# Interface edits in a nanobody against leucine-responsive regulatory protein

The target is leucine-responsive regulatory protein from Pseudomonadota.

Target sequence: MKDSDGSLTLDRIDLKILSKLQKNGRITNQELADSVGLSASPCLSRVRRMEKAGVIIGYQTHIELAKLCRYVDVIAAITLNNHSLEDFELFESAIQSMRYVVNCTKVSGPIDYLAHFICPDISAYQLLSDELLKIGPKVSNLSSYIVLKSIKPYRGFAFEDLIEPCAKTSE

Starting nanobody binder (numbered sequentially, not by an antibody scheme): QLQLVESGGGLVQAGGSMRLSCAASGTLKILEMGWHRQAPGKQRELVAKIVGKTINYDDSVKGRFTISRDNTKNTVYLQMNSLKVEDTAVYYCAAISVLNQDLTYWGQGTQVTVSS

A model of the two together, with the target as the first chain:
């Protein structure tokens, strides 16, 4: 299963399993096995190996929040005054403590972070953003963009197109 | 670094009214304030909360209880009207700060007893 560097070596069936699971994480093991041409036991064994190896890191449910409640959807572009390791760590710790921040990505260029907020109202967002500005003198700019419409929410990446076939495959 | 002090509990007849207060002291910026209650033999449950200007109530108290907040005093209030024996519980003030939202600060609780 593992190669010489300790990483998991995946075959074409393993990649099909991953592709199916990305599309339907609630697929039963029997349905998954049938769809990739295995019996149930070897299919389950492959799934468990990929979970243990950290290739499958979790399962999530996608929820249409707009059908359940009102909320404010904000993307904040954040720049720190200094680009020291300590400053990044303090900011990142504060972001991780905020349950209304649903995603935060460190990026290159003139902006340091893009943070995605889902808040019950604009007052809650203002409390969070104001506190981020007060993390010492370390945030130089915070620009807020109210999300008007989600055009293409994340539903997985183009898995099969990104993964190169095994070197010896005869496809 | 956040202390919560409740007041206003006591004994009241069914159909009556009561107002609870909770004052928060300390330096932390508060994101959420609210009330929970714990009836004998039951787990603590949410009654009402305020986050920003958004208010949420448990279904069992909607129309009878009103939560409000005075941000200048960091004080939250719970006006309880049309009280029922089922509302008998220890009522706890709760707060969540902006910077550590996994930690809930609790008051010591105040007893509300509704007699028939």
């Amino acid at each position: 299963m593992k190669d010489s560097d300790g990483s998991l070596t995946l075959d074409r069936i393993d990649l099909k399993i991953l592709s199916k699971l990305q599309k339907n994480g609630r697929i039963t093991n029997q349905e998954l096995a049938d769809s990739v041409g295995l019996s149930a036991s070897p299919c389950l064994s492959r799934v468990r190996r990929m979970e243990k190896a950290g290739v499958i890191i979790g399962y999530q449910t996608h929820i249409e929040l707009a059908k359940l409640c009102r909320y404010v959807d904000v993307i904040a572009a954040i720049t720190l005054n200094n680009h020291s390791l300590e400053d990044f760590e303090l900011f990142e710790s504060a972001i991780q403590s905020m349950r209304y921040v649903v995603n935060c990505t460190k990026v290159s260029g003139p902006i340091d972070y893009l943070a995605h907020f889902i808040c019950p109202d604009i007052s809650a967002y203002q409390l969070l953003s104001d506190e981020l500005l007060k993390i010492g003198p370390k945030v130089s700019n915070l620009s807020s963009y109210i999300v008007l419409k989600s055009i293409k929410p994340y539903r997985g990446f183009a898995f099969e197109d990104l993964i190169e076939p095994c070197a010896k495959t005869s496809e | 670094q956040l202390q919560l002090v409740e007041s206003g509990g006591g004994l009241v007849q069914a159909g009556g009214s009561m107002r609870l207060s909770c004052a928060a002291s300390g330096t932390l910026k508060i994101l959420e304030m609210g009330w929970h209650r714990q009836a004998p033999g039951k787990q603590r449950e949410l009654v009402a909360k305020i986050v920003g200007k958004t208010i949420n109530y448990d279904d069992s108290v909607k129309g009878r209880f009103t939560i409000s907040r005075d941000n200048t005093k960091n004080t939250v209030y719970l006006q309880m009207n049309s009280l029922k024996v089922e509302d008998t519980a220890v009522y706890y003030c709760a707060a969540i700060s902006v910077l550590n939202q996994d930690l809930t600060y609790w008051g010591q609780g105040t007893q509300v007893t509704v007699s028939s």

All structures and binding effects described here are computed predictions, and none has been measured.

## 1. Leu31Val, Asn100Asp and Gln101Ser

Each mutant is built on and compared with the reference, the best design so far, which is initially the starting binder. There, Leu31 in CDR1 rests against target Tyr100 and Leu128. In CDR3, Asn100 grazes target Ser97, while Gln101 lies along target Ser97, Met98 and Arg99 and hydrogen-bonds to the backbone of that stretch.

With the three edits in place, the modelled binder appears to fall far short of the reference. It has no reliable pose from which to read new contacts. Shortening residues 31 and 101 may remove packing and a hydrogen bond, but the effects cannot be separated.

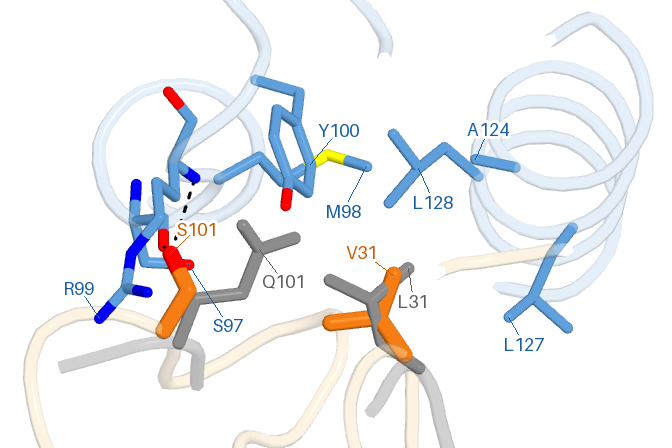
Gln101Ser and Leu31Val near target Ser97 to Tyr100 and Leu128, with old side chains gray, new ones orange and target residues blue. In every panel, a dashed line is a polar contact in that particular model; some don't hold up in repeat predictions, and the text doesn't count them.

## 2. Lys29Arg, Lys53Ser and Gln101Leu

Binder Lys29 in CDR1 only brushes target Leu127 and Glu131, and Lys53 in CDR2 bonds through its backbone to target Asp121. The Gln101 side chain hydrogen-bonds to the backbone of target Arg99.

In silico, these edits should sharply lower affinity for the target. No dependable binding mode emerges. Leucine is close to glutamine in size but lacks its amide, so the lost hydrogen bond is one possible cause.

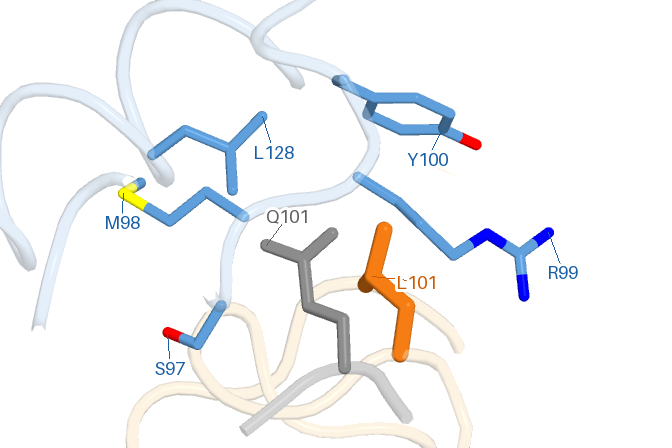
Gln101Leu beside target Ser97, Met98, Arg99 and Tyr100.

## 3. Leu31Pro and Gly52Ser

Binder Leu31 makes nonpolar contact with target Tyr100 and Leu128. Gly52 in CDR2 sits just within reach of target Asp121, Ser123 and Ala124.

As modelled, the pair is a large loss for binding, and the binder cannot be placed with confidence. Proline restricts the backbone and may distort CDR1, while serine may bring a hydroxyl into a space where it finds no partner.

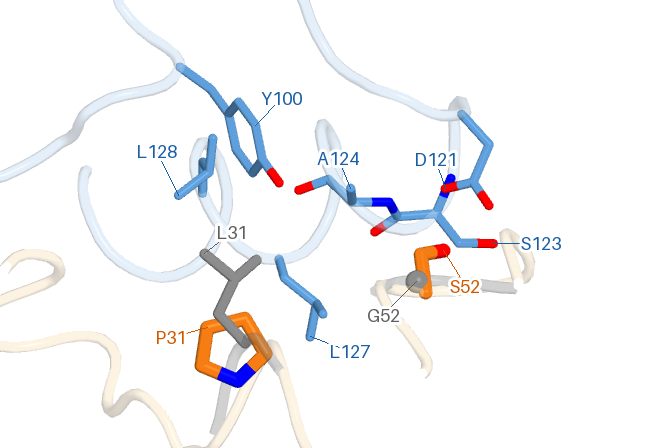
Leu31Pro and Gly52Ser, overlaid on the reference pose, near target Tyr100, Ser123, Ala124 and Leu128.

## 4. Val98Tyr and Leu99Asn

In CDR3, Val98 sits against the target helix bearing Leu127, Leu128 and Glu131. Binder Leu99 also touches target Glu131, and its backbone bonds to target Ser97.

The binder with these edits is predicted to be a much weaker hit than the reference. Its position on the target is unresolved. Tyrosine may be too large for the valine site, and asparagine gives up nonpolar surface next to it.

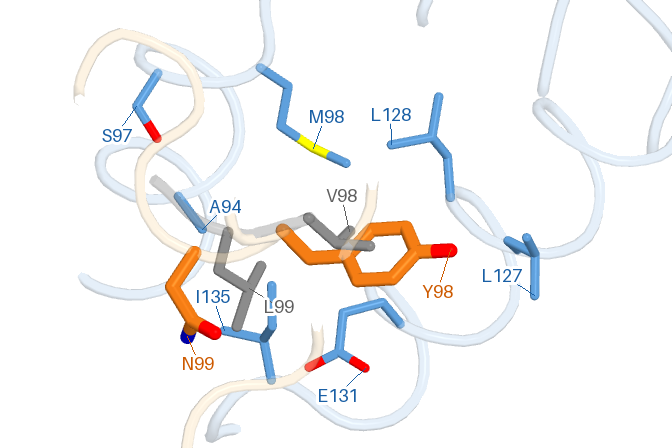
Val98Tyr and Leu99Asn with target Ser97, Leu127, Leu128 and Glu131.

## 5. Leu31Val, Val51Tyr and Val98Lys

This mutant changes one aliphatic residue in each CDR. Leu31 contacts target Tyr100 and Leu128, Val51 contacts target Tyr100 and Pro120, and Val98 contacts target Leu127, Leu128 and Glu131.

With these edits in place, the binder is expected to underperform the reference by a wide margin. No credible pose is found. Although lysine could pair with target Glu131, its charge may be poorly accommodated beside two leucines, and either of the other edits could also disturb packing.

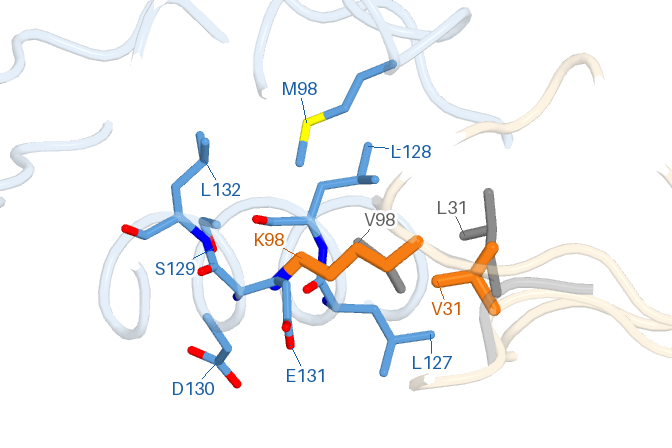
Val98Lys and Leu31Val, overlaid on the reference pose, near target Met98, Leu127, Leu128 and Glu131.

## 6. Val51Trp and Val98Phe

Two binder valines become aromatic: Val51, which lies against target Tyr100 and Pro120, and Val98, which faces target Leu127, Leu128 and Glu131.

In silico, the pair should greatly reduce affinity. The complex is too uncertain to assign contacts. Both replacements remain hydrophobic, which suggests that size or shape is limiting at one or both sites.

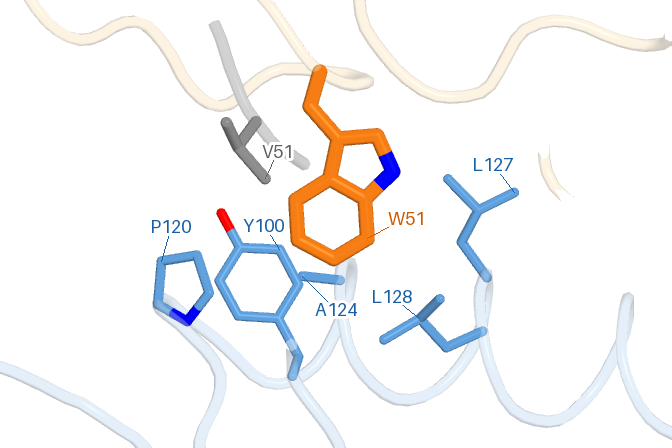
Val51Trp beside target Tyr100, Pro120 and Ala124.

## 7. Leu31Ile and Gly52Ala

Binder Leu31, which touches target Tyr100 and Leu128, becomes its β-branched isomer. Gly52, in marginal contact with target Asp121, Ser123 and Ala124, acquires a methyl group.

As modelled, the pair is a gain for binding, and this mutant becomes the reference. Ile31 keeps both of the leucine's partners, and Ala52 now fits against target Ser123 and Ala124. The methyl plausibly fills a small gap and steadies CDR2, although isoleucine may share the credit.

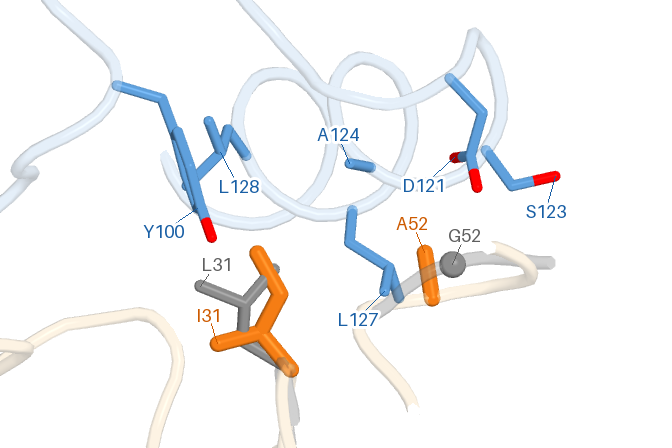
Leu31Ile and Gly52Ala with target Tyr100, Ser123, Ala124 and Leu128.

## 8. Val98Phe and Leu99Arg

Binder Val98 meets target Leu127, Leu128 and Glu131. Its neighbor Leu99 leans on target Glu131 and makes a backbone hydrogen bond to target Ser97.

The binder with these edits is a far weaker predicted hit than the reference, with no well-defined pose. Every mutant so far that enlarges residue 98 fares badly, so crowding by phenylalanine is a reasonable suspect, though it is not tested alone.

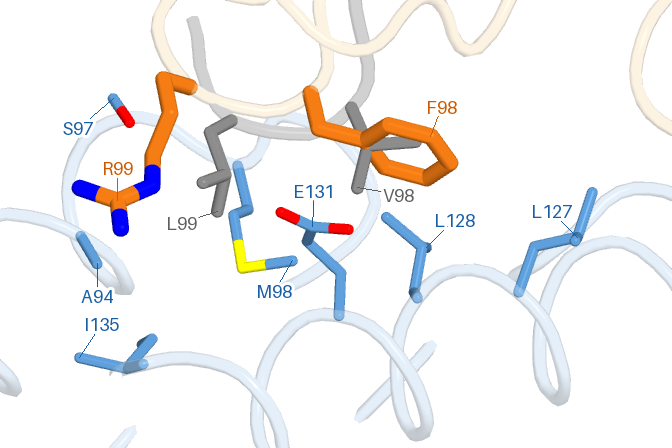
Val98Phe and Leu99Arg near target Ala94, Ser97, Leu128 and Glu131.

## 9. Leu99Arg, Asn100Asp and Asp102Glu

All three edits fall in CDR3. Binder Leu99 contacts target Ser97 and Glu131, whereas Asn100 and Asp102 scarcely reach target Ser97.

With these edits in place, the modelled binder appears to outbind the reference, and all three are carried forward. Binder Arg99 loses the backbone bond to target Ser97 but spans target Ala94 and Glu131. Asp100 and Glu102 both settle against target Ser97, and Ile31 adds contacts with target Ala124 and Leu127.

Arginine's length and positive charge may suit the surroundings of target Glu131, although no salt bridge is predicted. The gain cannot be assigned to one edit, but the tolerance of arginine here points to Val98Phe as the likelier problem in mutant 8.

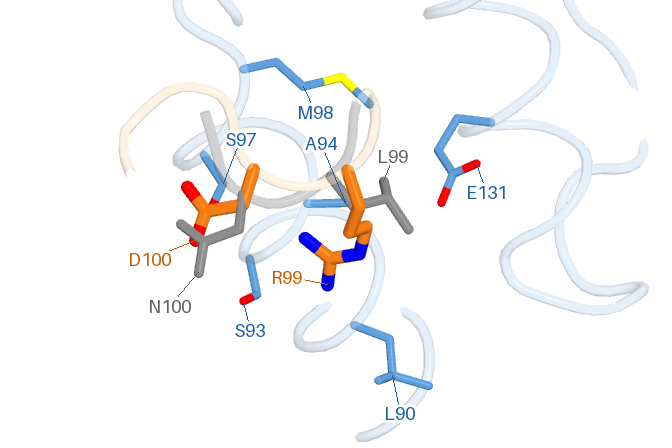
Leu99Arg and Asn100Asp with target Ala94, Ser97 and Glu131.

## 10. Gln101Val and Glu102Tyr

Binder Gln101 now lies against target Met98, Arg99 and Tyr100, with hydrogen bonds to target Ser97 and Arg99. Glu102 rests on target Ser97.

In silico, these edits should lower affinity substantially. No trustworthy pose remains. Valine cannot reproduce the glutamine's reach or its side-chain hydrogen bond, in keeping with mutants 1 and 2, though the bulky tyrosine may also contribute.

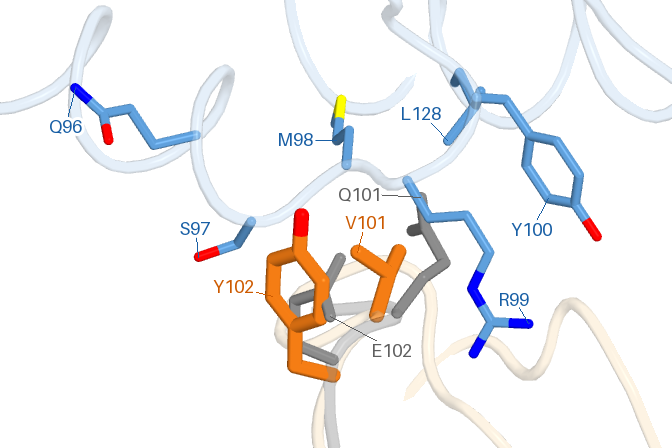
Gln101Val and Glu102Tyr, overlaid on the reference pose, along target Gln96 to Tyr100.

## 11. Ile31Leu and Arg99Leu

Both edits restore starting residues. Binder Ile31 contacts target Tyr100, Ala124, Leu127 and Leu128, and binder Arg99 contacts target Ala94 and Glu131.

As modelled, the double reversion is a large loss for binding. Leu31 retains only target Tyr100, while Leu99 touches target Glu131 and recovers the backbone bond to target Ser97. Binder Val51, Asp100 and Gln101 lose their packing against target Pro120, Ser97 and Arg99, respectively. Binder Lys29 gains contact with target Glu131, and Glu32 forms a salt bridge to target Arg99, but the like-charged binder Lys49 also approaches that arginine. These scattered changes suggest that one or both replaced residues help seat the whole binder.

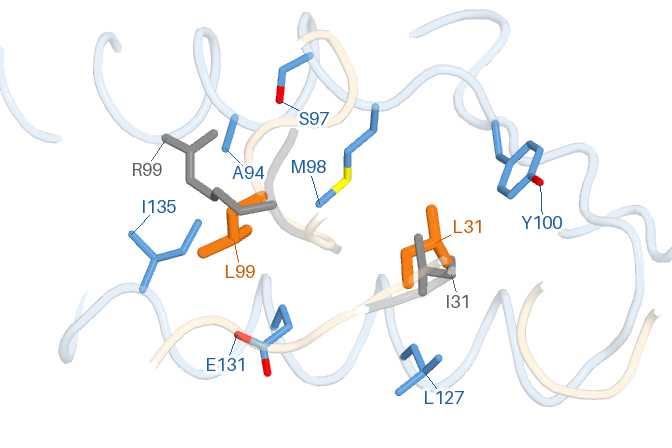
Arg99Leu and Ile31Leu near target Ala94, Ser97, Tyr100 and Glu131.

## 12. Ala52Trp and Thr54Tyr

In CDR2, Ala52 abuts target Ser123 and Ala124. Thr54 touches target Pro120 and hydrogen-bonds to target Asp121 through both backbone and side chain.

The binder with these edits is computed to be a much weaker hit than the reference. Trp52 hydrogen-bonds to target Tyr100 and spreads over that residue and target Pro120, Ala124, Leu127 and Leu128. Binder Glu32 also pairs with target Arg99. However, Ile31 loses target Tyr100, Ala124 and Leu127, and Tyr54 merely skims target Pro120, with neither bond to Asp121. Tryptophan seems to take over surface that Ile31 already covered, so its extensive contacts may add little to offset the lost hydrogen bonds.

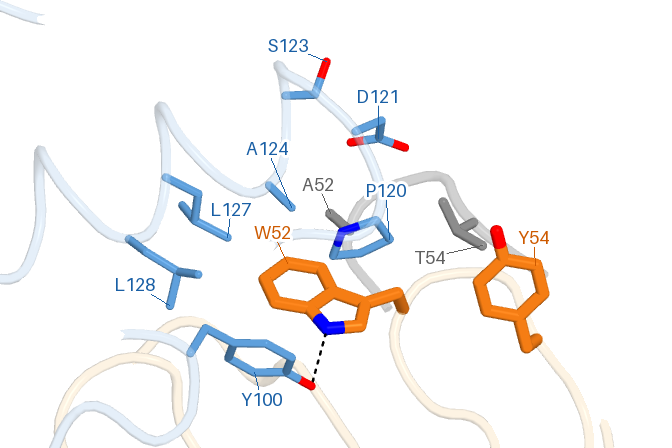
Ala52Trp and Thr54Tyr with target Tyr100, Pro120, Asp121 and Ala124.

## 13. Ile96Val and Leu103Arg

Both CDR3 positions are peripheral. Binder Ile96 makes only glancing contact with target Arg99, and Leu103 has no persistent target partner.

With these edits in place, the binder is predicted to outbind the reference and takes its place. Val96 still only grazes target Arg99, and Arg103 makes no lasting contact, so direct contacts do not explain the gain. Binder Glu32 regains the salt bridge to target Arg99 that it had at the start. This may help, but mutants 11 and 12 indicate that the bridge alone is insufficient.

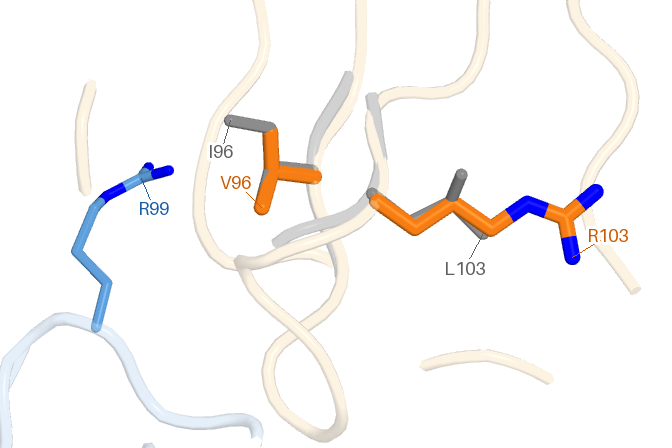
Ile96Val and Leu103Arg with target Arg99.

## 14. Ala52Tyr and Lys53Thr

Binder Ala52 fits against target Ser123 and Ala124. Lys53 also touches target Ser123, and its backbone bonds to target Asp121.

In silico, the pair should weaken affinity severely. The binder has no convincing placement. As in mutant 12, an aromatic ring may be too large for position 52, and β-branched threonine could shift the adjoining backbone.

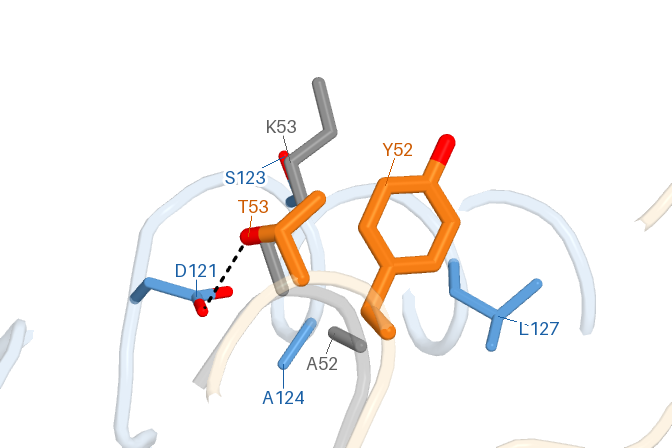
Ala52Tyr and Lys53Thr beside target Asp121, Ser123, Ala124 and Leu127.

## 15. Val51Tyr, Val98Tyr and Arg99Trp

Binder Val51 rests on target Tyr100 and Pro120, and Val98 on target Leu127, Leu128 and Glu131. Binder Arg99 reaches target Ala94 and Glu131.

As modelled, the three aromatic edits are a major loss for binding, and no pose can be trusted. The added bulk probably keeps the loops from seating, consistent with earlier mutants that enlarge either valine.

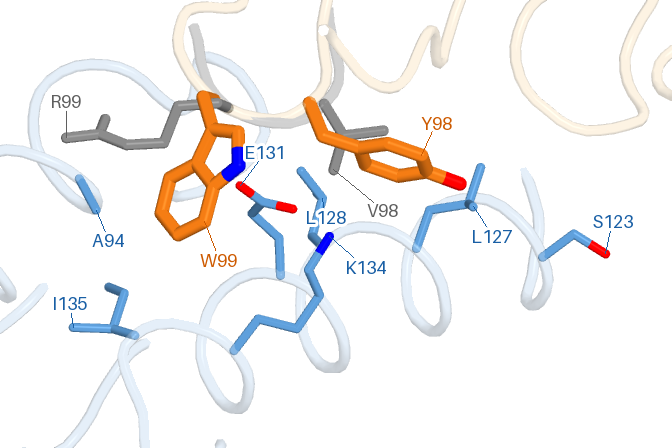
Arg99Trp and Val98Tyr, overlaid on the reference pose, near target Ala94, Leu127, Leu128 and Glu131.

## 16. Val51Tyr and Thr54Ile

Both CDR2 residues touch target Pro120. Val51 also contacts target Tyr100, and Thr54 hydrogen-bonds to target Asp121.

The binder with these edits is expected to be a far weaker hit than the reference. Its bound geometry is uncertain. Isoleucine keeps threonine's branching but lacks the hydroxyl that suits a carboxylate, and tyrosine may crowd position 51. Either could account for the result.

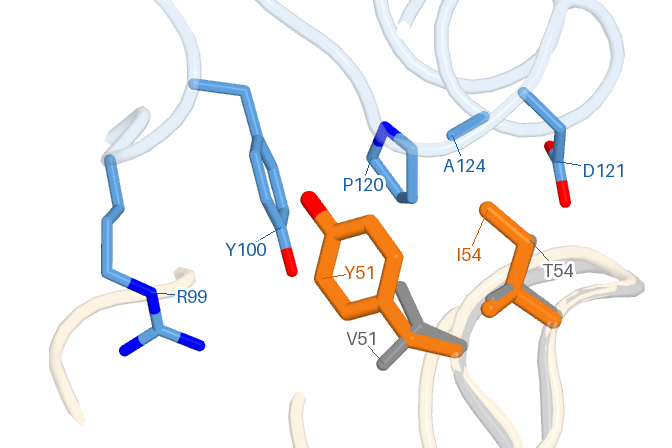
Val51Tyr and Thr54Ile, overlaid on the reference pose, near target Tyr100, Pro120 and Asp121.

## 17. Ile31Leu, Lys53Ser and Gln101Leu

Binder Ile31 covers target Tyr100, Ala124, Leu127 and Leu128. Lys53 engages target Asp121 and Ser123, and Gln101 runs along target Ser97 to Tyr100.

With these edits in place, the modelled binder appears to trail the reference badly, and no reliable complex is obtained. Each edit also occurs in an earlier unfavorable mutant. Looser packing at position 31 and loss of the glutamine amide are plausible causes, but neither is isolated.

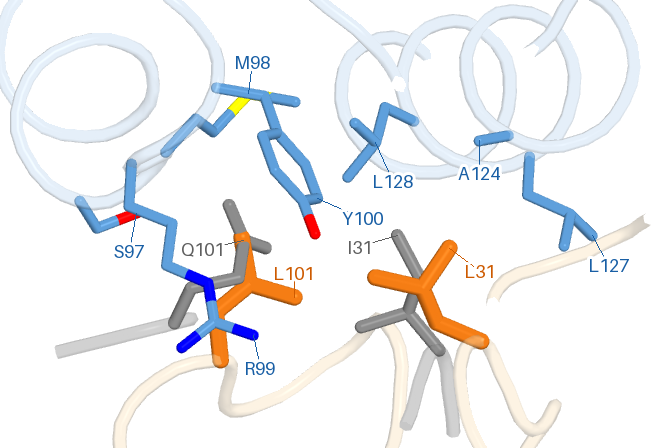
Gln101Leu and Ile31Leu with target Ser97 to Tyr100, Ala124, Leu127 and Leu128.

## Final design and target preferences

The best design is mutant 13, which carries Leu31Ile, Gly52Ala, Ile96Val, Leu99Arg, Asn100Asp, Asp102Glu and Leu103Arg. It is predicted to bind far better than the starting binder, and its interface is modelled with confidence.

Final sequence: QLQLVESGGGLVQAGGSMRLSCAASGTLKIIEMGWHRQAPGKQRELVAKIVAKTINYDDSVKGRFTISRDNTKNTVYLQMNSLKVEDTAVYYCAAVSVRDQERTYWGQGTQVTVSS

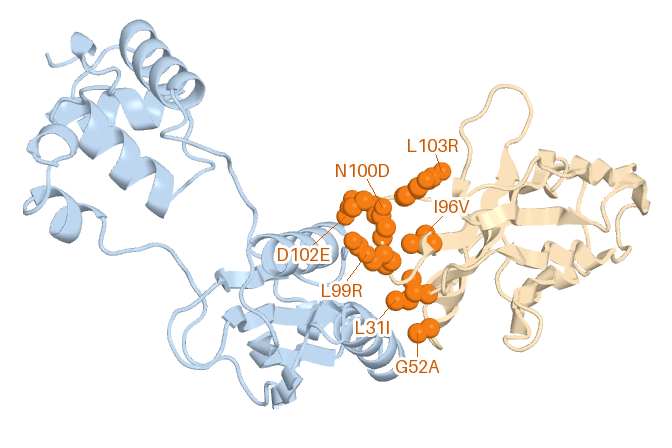
The final complex, with the target pale blue, the binder pale orange and side chains that differ from the start shown as orange spheres.

The predictions favor compact aliphatic side chains on the nonpolar surface formed by target Tyr100, Pro120, Ala124, Leu127 and Leu128. In the binder, this means isoleucine at 31, valine at 51 and 98, and alanine at 52.

Around that surface, they favor specific polar partners: binder Thr54 and the Lys53 backbone for target Asp121, Gln101 for the backbone of target Ser97 and Arg99, and Glu32 for the charge of target Arg99. In CDR3, binder Arg99 beside target Ala94 and Glu131 is favored together with Asp100 and Glu102 against target Ser97. Binder Val96 and Arg103 are favored as a pair, without a clear structural reason.

Because edits are always made in combination, individual preferences remain inferences. With that limit, the predictions argue against aromatic residues at binder positions 51, 52 and 98, lysine at 98, valine or proline at 31, and removal of the hydrogen-bonding side chains at 54 and 101. They favor small refinements of fit over added bulk in the nonpolar core.